# Fitting a nanobody to ribosomal protein L29

The surface this nanobody covers on 50S ribosomal protein L29 from Kordia is mostly helical, with a patch of hydrophobic side chains among charged ones, many of them acidic. All structures and outcomes here are computed predictions, and none has been tested experimentally.

Target sequence: MIKQEDIQTMGKVELRRMLFGISRKEARIVMNTVIADCRKISEVEAKKRKLILRHEVLKVLDFFGFEVE

Starting binder: EVQLVESGGGLVQPGGSLTLSCAASGFLLSENIVAWYRQAPGKKRELVAFISRGGDISYMDSVKGRFTISRDNAKNSVYLQMNSLRAEDTAVYYCAARSRTLDGLSWGQGTLVTVSS

The predicted pose of the binder on its target:
């Protein structure tokens, strides 16, 4: 279970470390899909971003089934 | 207007096989990341497998080598072929997709798979 106070805008590397049991490849696919959809940009452009916004972090956690208190 | 419909669940003996289907209307599955999830009684929902927009496929370790996800763009459908089924695979299976018109995952009511002798 992940605490609400630990969820903030962060880097892709920082979020990947929170995604226990998820491979680097799997995490990158989902992060870039979420960024692309939320910001209405291409996945090519999403791959260039270093930061994941707080609301995007929540969507990645939800996709992988991590619960947030 | 946007719908995901899962089907193909049933009762099967250990070692058996089932094919689950997920058909979409109102949007294209090929433009979305599509995932199968399952929820066993008394347990939290878990990710099983997903296919990216570009066709990259990933499986969780518990199902690798036994399950195969595929996409048929002409039928706007995603499938989960489940082989070598075990009692621990018993769950309600859900298909989910993310699109720009949906905030979060879209879920149906799921399809029940029971693996029992």
């Amino acid at each position: 279970m992940i605490k609400q106070e630990d969820i903030q805008t962060m880097g892709k590397v920082e979020l990947r470390r929170m995604l226990f049991g998820i491979s680097r490849k799997e995490a990158r696919i989902v992060m870039n899909t979420v960024i692309a959809d939320c910001r209405k940009i291409s996945e090519v452009e999403a791959k260039k971003r270093k930061l994941i916004l707080r609301h995007e972090v929540l969507k990645v956690l939800d996709f992988f089934g991590f619960e947030v208190e | 207007e946007v719908q995901l419909v899962e089907s193909g669940g049933g009762l099967v003996q250990p070692g058996g096989s089932l094919t689950l289907s997920c058909a979409a209307s109102g949007f294209l599955l090929s433009e979305n990341i599509v995932a199968w999830y399952r929820q066993a009684p008394g347990k939290k929902r878990e990710l099983v497998a997903f296919i990216s927009r570009g066709g990259d496929i990933s499986y969780m370790d518990s199902v690798k080598g036994r399950f195969t996800i595929s996409r048929d763009n002409a039928k706007n459908s995603v499938y989960l072929q489940m082989n070598s089924l075990r009692a621990e695979d018993t769950a309600v299976y859900y298909c989910a997709a993310r699109s720009r018109t949906l905030d979060g995952l879209s879920w149906g009511q799921g399809t029940l798979v029971t693996v029992s002798s």

Residues are numbered sequentially along each chain, without an antibody numbering scheme. Each variant is built on and compared with the current lead, initially the starting binder.

## 1. S58G

S58G, in the binder's CDR2 loop, is predicted to strengthen binding. Serine hydrogen-bonds to target Glu26, which glycine only grazes. That glutamate instead gains a hydrogen bond to the backbone of binder Tyr59 and a salt bridge with binder Lys64. Removing the side chain may let the surfaces settle closer. This variant becomes the current lead.

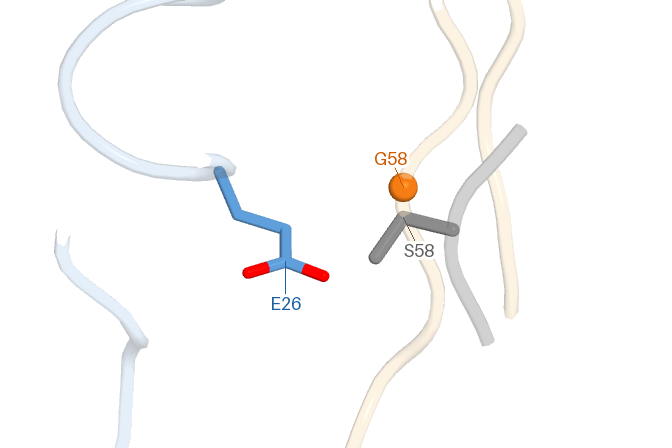
S58G beside target Glu26, with the old side chain in gray, the new residue in orange and the target in blue. Each close-up shows one of several predicted models, with close polar atoms joined by dashes; the description keeps to bonds found in a majority of the models.

## 2. G58K

G58K, at the same position, makes binding far less likely, by the model. Glycine's light contact with target Glu26 gives way to a complex that cannot be reliably placed. Lysine complements glutamate in charge, so its bulk is the likelier problem.

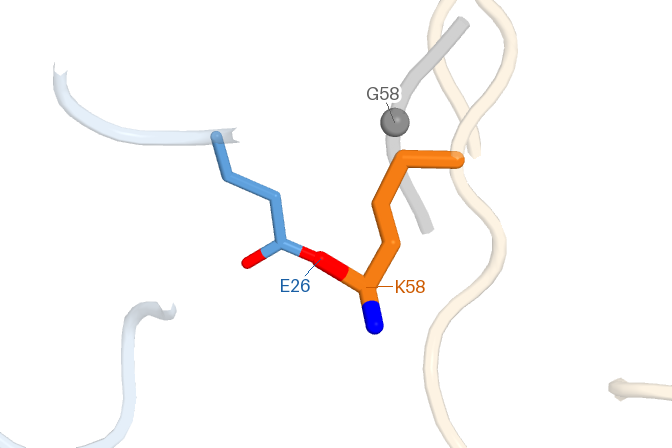
G58K near target Glu26.

## 3. R100H+L102Y

The predicted effect of R100H+L102Y, both in CDR3, is positive. Binder His100 keeps arginine's contact with target Asp37 and adds target Cys38, while binder Tyr102 gives up leucine's packing against target Val34 and Lys59. In CDR2, hydrogen bonds form to target Glu43 and the Ile41 backbone, although the binder loses salt bridges to target Glu43 and Lys59. Neither substitution can be credited alone, and both are carried forward.

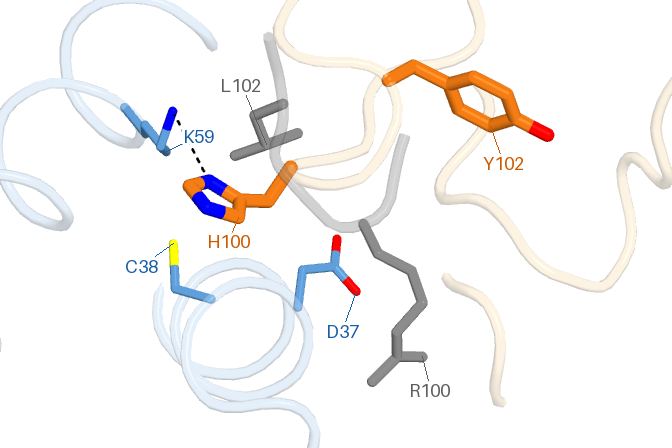
R100H+L102Y with target Asp37, Cys38 and Lys59, the old binder superposed on the new pose.

## 4. F50K

F50K, in CDR2, is predicted to be strongly deleterious. Binder Phe50 nestles among target Glu26, Ile29, Val30 and Phe63, whereas the lysine variant has no dependable docking arrangement. Burying a charge in this largely hydrophobic patch is probably costly.

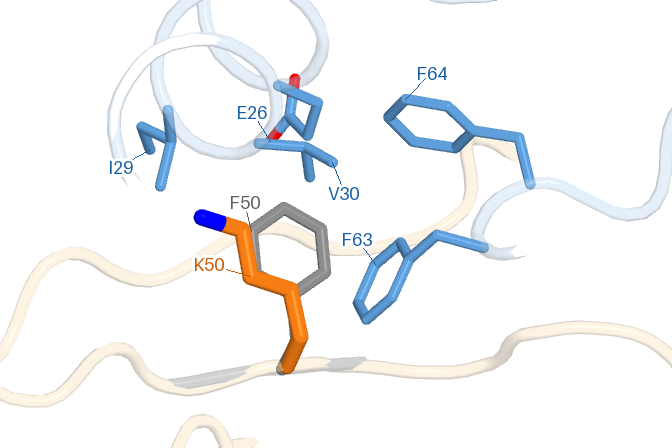
F50K overlaid on the earlier pose, with target Glu26, Ile29, Val30 and Phe63.

## 5. F50Q+S52L

With the CDR2 pair F50Q+S52L, the modelled interface deteriorates sharply. Glutamine replaces the ring on the hydrophobic patch, and leucine cannot make serine's side-chain hydrogen bond to target Glu43. The binder's placement becomes uncertain, and either loss could be responsible.

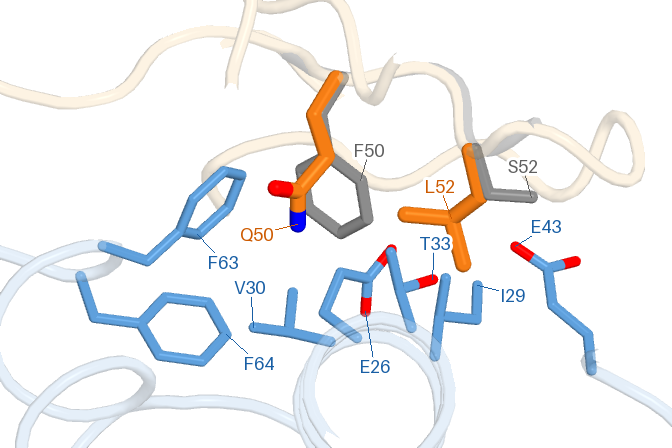
F50Q+S52L on the earlier pose, with target Ile29, Val30, Glu43 and Phe63.

## 6. F50N+H100Q

F50N+H100Q, spanning CDR2 and CDR3, is predicted to weaken binding greatly. Polar amides replace both the phenylalanine on the hydrophobic patch and the histidine against target Asp37 and Cys38, and no convincing complex emerges. Asparagine seems too small and polar for the patch, though its effect is not isolated.

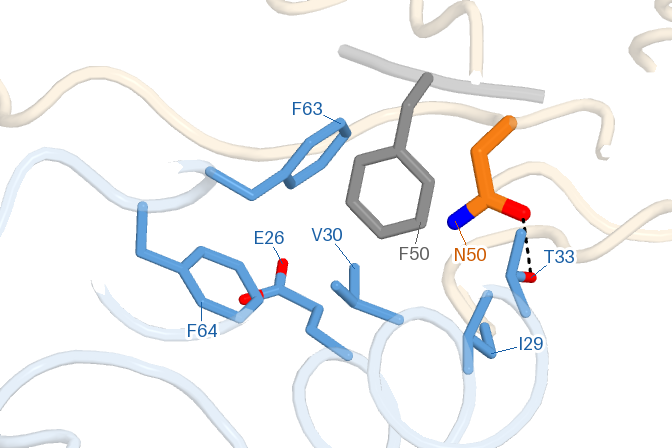
F50N among target Glu26, Ile29, Val30 and Phe63.

## 7. F50Y

F50Y adds a hydroxyl to the CDR2 ring, and the predicted effect is strongly negative. Tyrosine still meets target Glu26 and Phe63 but loses Ile29 and Val30, and CDR2's hydrogen bonds to target Ile41 and Glu43 disappear. The site may lack the room or the polar partner that a hydroxyl needs.

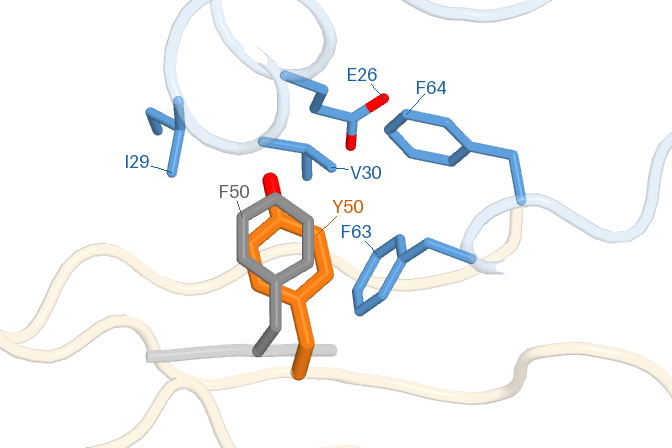
F50Y with target Glu26, Ile29, Val30 and Phe63.

## 8. D56K

D56K reverses a CDR2 charge and leaves the nanobody much less likely to bind, by the model. Binder Asp56 rests on target Ile29 and pairs with target Lys47, despite lying near the target's acidic Glu43. The variant cannot be positioned with confidence. Trading that salt bridge for repulsion may outweigh any attraction to the glutamate.

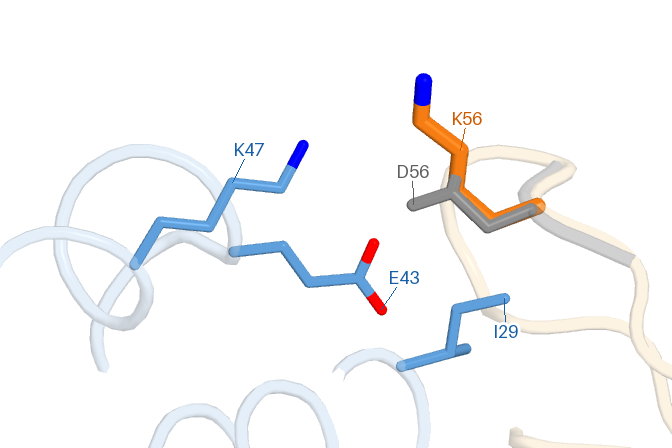
D56K superposed on the earlier pose, near target Ile29, Glu43 and Lys47.

## 9. I33V

I33V, in CDR1, is predicted to be neutral. Valine touches target Thr33 and Phe63 just as isoleucine does, suggesting that the extra carbon contributes little. The current lead keeps Ile33.

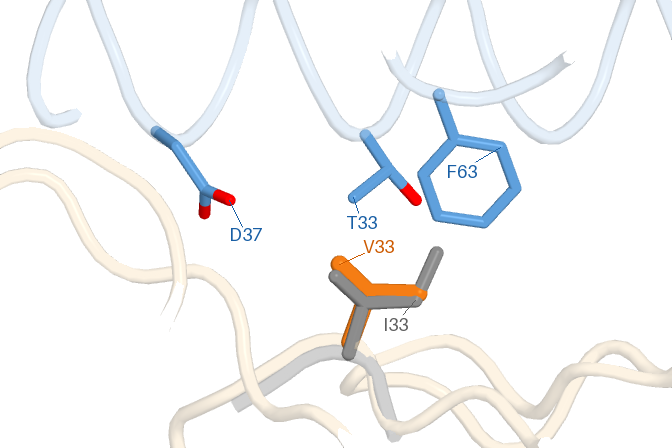
I33V beside target Thr33, Asp37 and Phe63.

## 10. R53D+S99R

R53D+S99R, in CDR2 and CDR3 respectively, is predicted to be highly deleterious. Binder Arg53 forms a salt bridge with target Asp37 and hydrogen-bonds to target Ile41 and Glu43, while binder Ser99 only brushes that aspartate. The variant yields no trustworthy pose. An acid at position 53 would plausibly repel target Asp37, but the new arginine could also contribute.

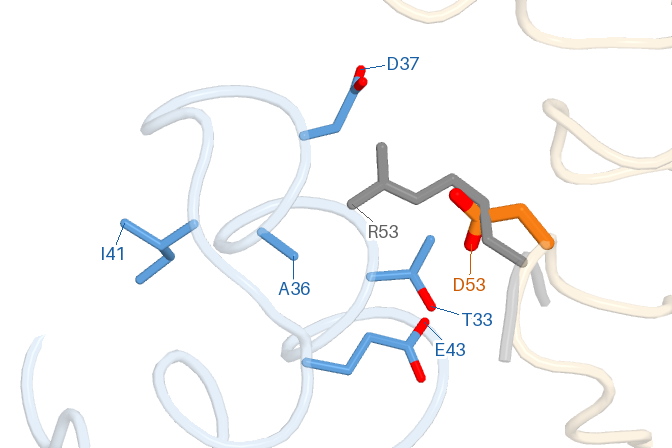
R53D with target Asp37, Ile41 and Glu43.

## 11. G58Y

The modelled interface deteriorates severely with G58Y in CDR2. Where glycine skims target Glu26 and Ile29, tyrosine presses against the glutamate. The binder shifts and loses its CDR2 hydrogen bonds to target Ile41 and Glu43, as though the ring were acting as a wedge.

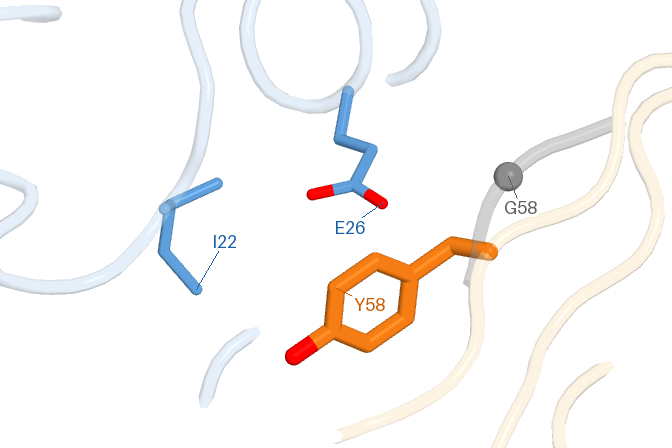
G58Y near target Ile22 and Glu26.

## 12. G58R

G58R is predicted to weaken binding substantially. With arginine replacing the glycine beside target Glu26 and Ile29, the binder finds no well-defined position. As with lysine, size appears to matter more than a complementary charge.

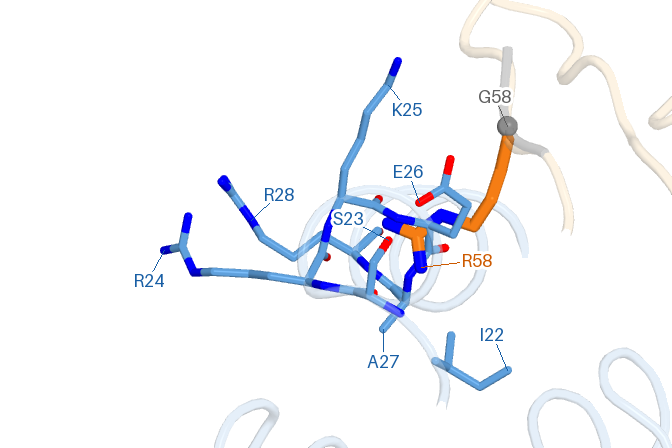
G58R laid over the earlier pose, alongside target Ile22 through Arg28.

## 13. R98H

For R98H, in CDR3, the predicted effect is negative. Arginine forms a salt bridge with target Asp62 and lies against target Phe63, while histidine makes no consistent contact. Being shorter and mostly uncharged, it probably cannot stand in for either interaction.

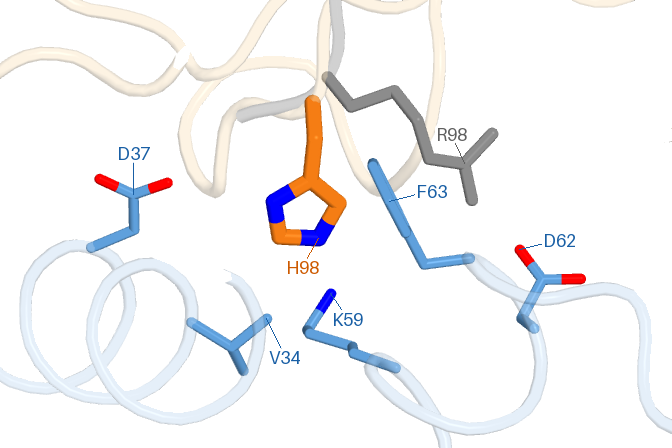
R98H with target Lys59, Asp62 and Phe63.

## 14. A35M

A35M, in CDR1, makes binding much less likely, by the model. Both residues contact target Phe63, but with methionine, binder Arg98 loses its contact with that ring and binder His100 no longer packs against target Asp37. The longer side chain may crowd a space that alanine already fills.

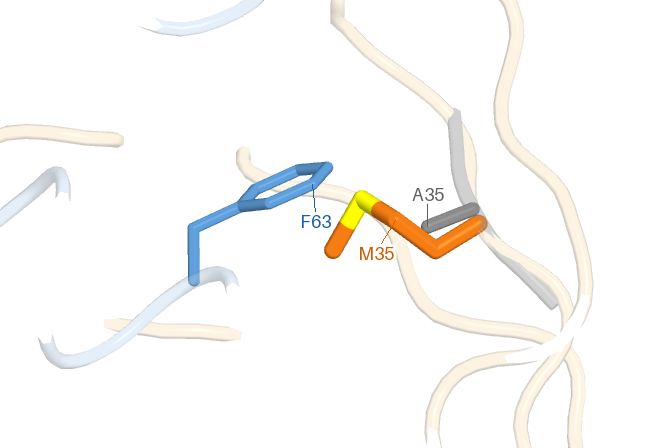
A35M against target Phe63.

## 15. H100F

With H100F in CDR3, the modelled interface improves. Histidine touches target Asp37 and Cys38, whereas phenylalanine spreads across target Thr33, Val34, Asp37, Lys59 and Phe63, and its backbone hydrogen-bonds to the aspartate. Binder Thr101 bonds to that aspartate's backbone, and binder Asp103 regains its salt bridge with target Lys59.

The larger, nonpolar ring seems to suit the hydrophobic patch well enough to offset the loss of CDR2 hydrogen bonds to target Ile41 and Glu43. This variant becomes the current lead.

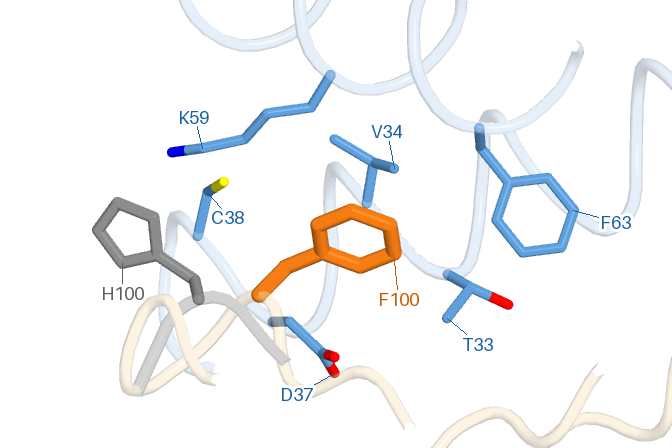
H100F among target Thr33, Val34, Asp37, Cys38, Lys59 and Phe63.

## 16. G58K

G58K, now in a binder carrying Phe100, is predicted to be strongly deleterious. Lysine reaches target Lys25, Glu26 and Ile29, where glycine hardly meets the glutamate. However, binder Phe50 loses target Ile29, and binder Lys44 loses its salt bridge to target Glu67. The added contacts appear to come at the expense of the wider fit.

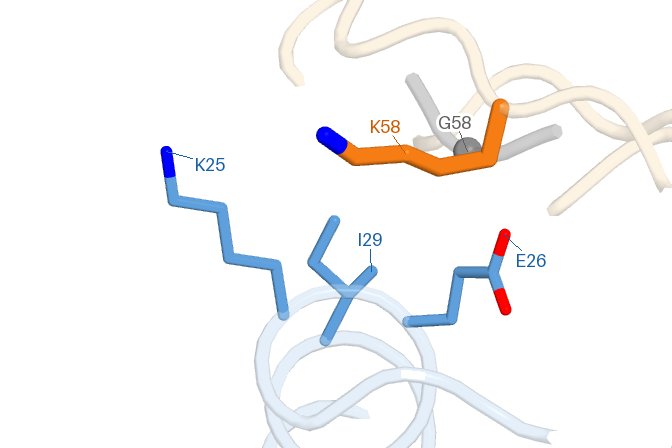
G58K with target Lys25, Glu26 and Ile29.

## 17. F50S

F50S, in CDR2, has a large negative predicted effect. Serine retains only glancing contact with target Glu26 and Phe63 and none with Ile29 or Val30. The binder moves, and its framework Leu47 parts from target Phe63, suggesting that the Phe50 ring helps seat its neighbours too.

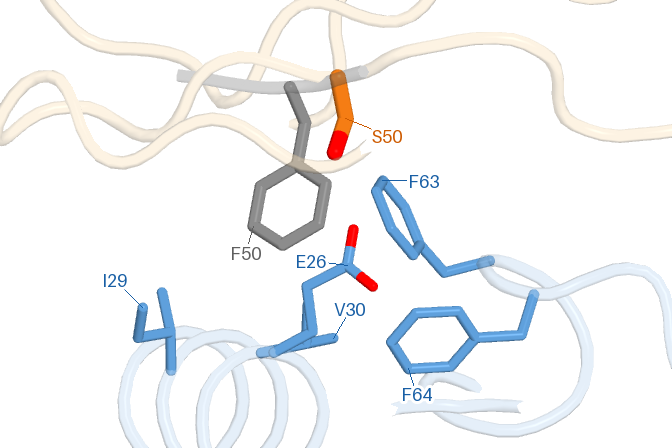
F50S facing target Glu26, Ile29, Val30 and Phe63.

## 18. F50M

F50M is predicted to weaken binding greatly. Methionine touches the same target residues as phenylalanine, so its own contacts do not explain the result. Binder Met60 does trade target Glu26 and Phe64 for Ile22, and a flexible chain at position 50 may support the interface less well than a rigid ring.

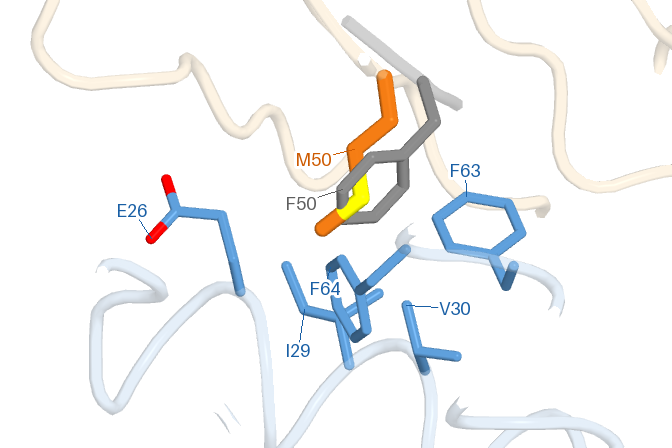
F50M with target Glu26, Ile29, Val30, Phe63 and Phe64.

## The best design and what the target favors

The best design carries S58G+R100F+L102Y. It is far more likely to bind than the start, by the model, and its interface is predicted with confidence.

Final binder: EVQLVESGGGLVQPGGSLTLSCAASGFLLSENIVAWYRQAPGKKRELVAFISRGGDIGYMDSVKGRFTISRDNAKNSVYLQMNSLRAEDTAVYYCAARSFTYDGLSWGQGTLVTVSS

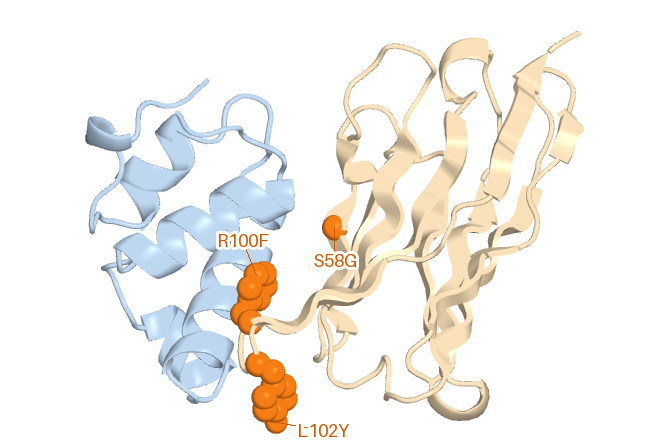
The final complex, with the target in pale blue, the binder in pale orange and side chains that differ from the start as orange spheres.

The predictions favor phenylalanine at binder positions 50 and 100, covering the hydrophobic surface around target Ile29, Val30, Val34 and Phe63. Position 50 is especially strict, with even tyrosine and methionine faring far worse. Small residues are favored nearby: glycine at binder position 58 beside target Glu26, and alanine at 35 against target Phe63. Binder position 33 accepts isoleucine or valine, and the separate value of Tyr102 is unknown.

Around this core, the favored design pairs binder Arg53, Arg98, Lys64 and Lys44 with target Asp37, Asp62, Glu26 and Glu67 respectively, and binder Asp103 with target Lys59. Yet nearby acids do not make extra positive charge helpful everywhere. The predictions argue against lysine at binder position 56, bulk at 35 or 58, replacing Phe50, and giving up the arginines that reach the target's aspartates.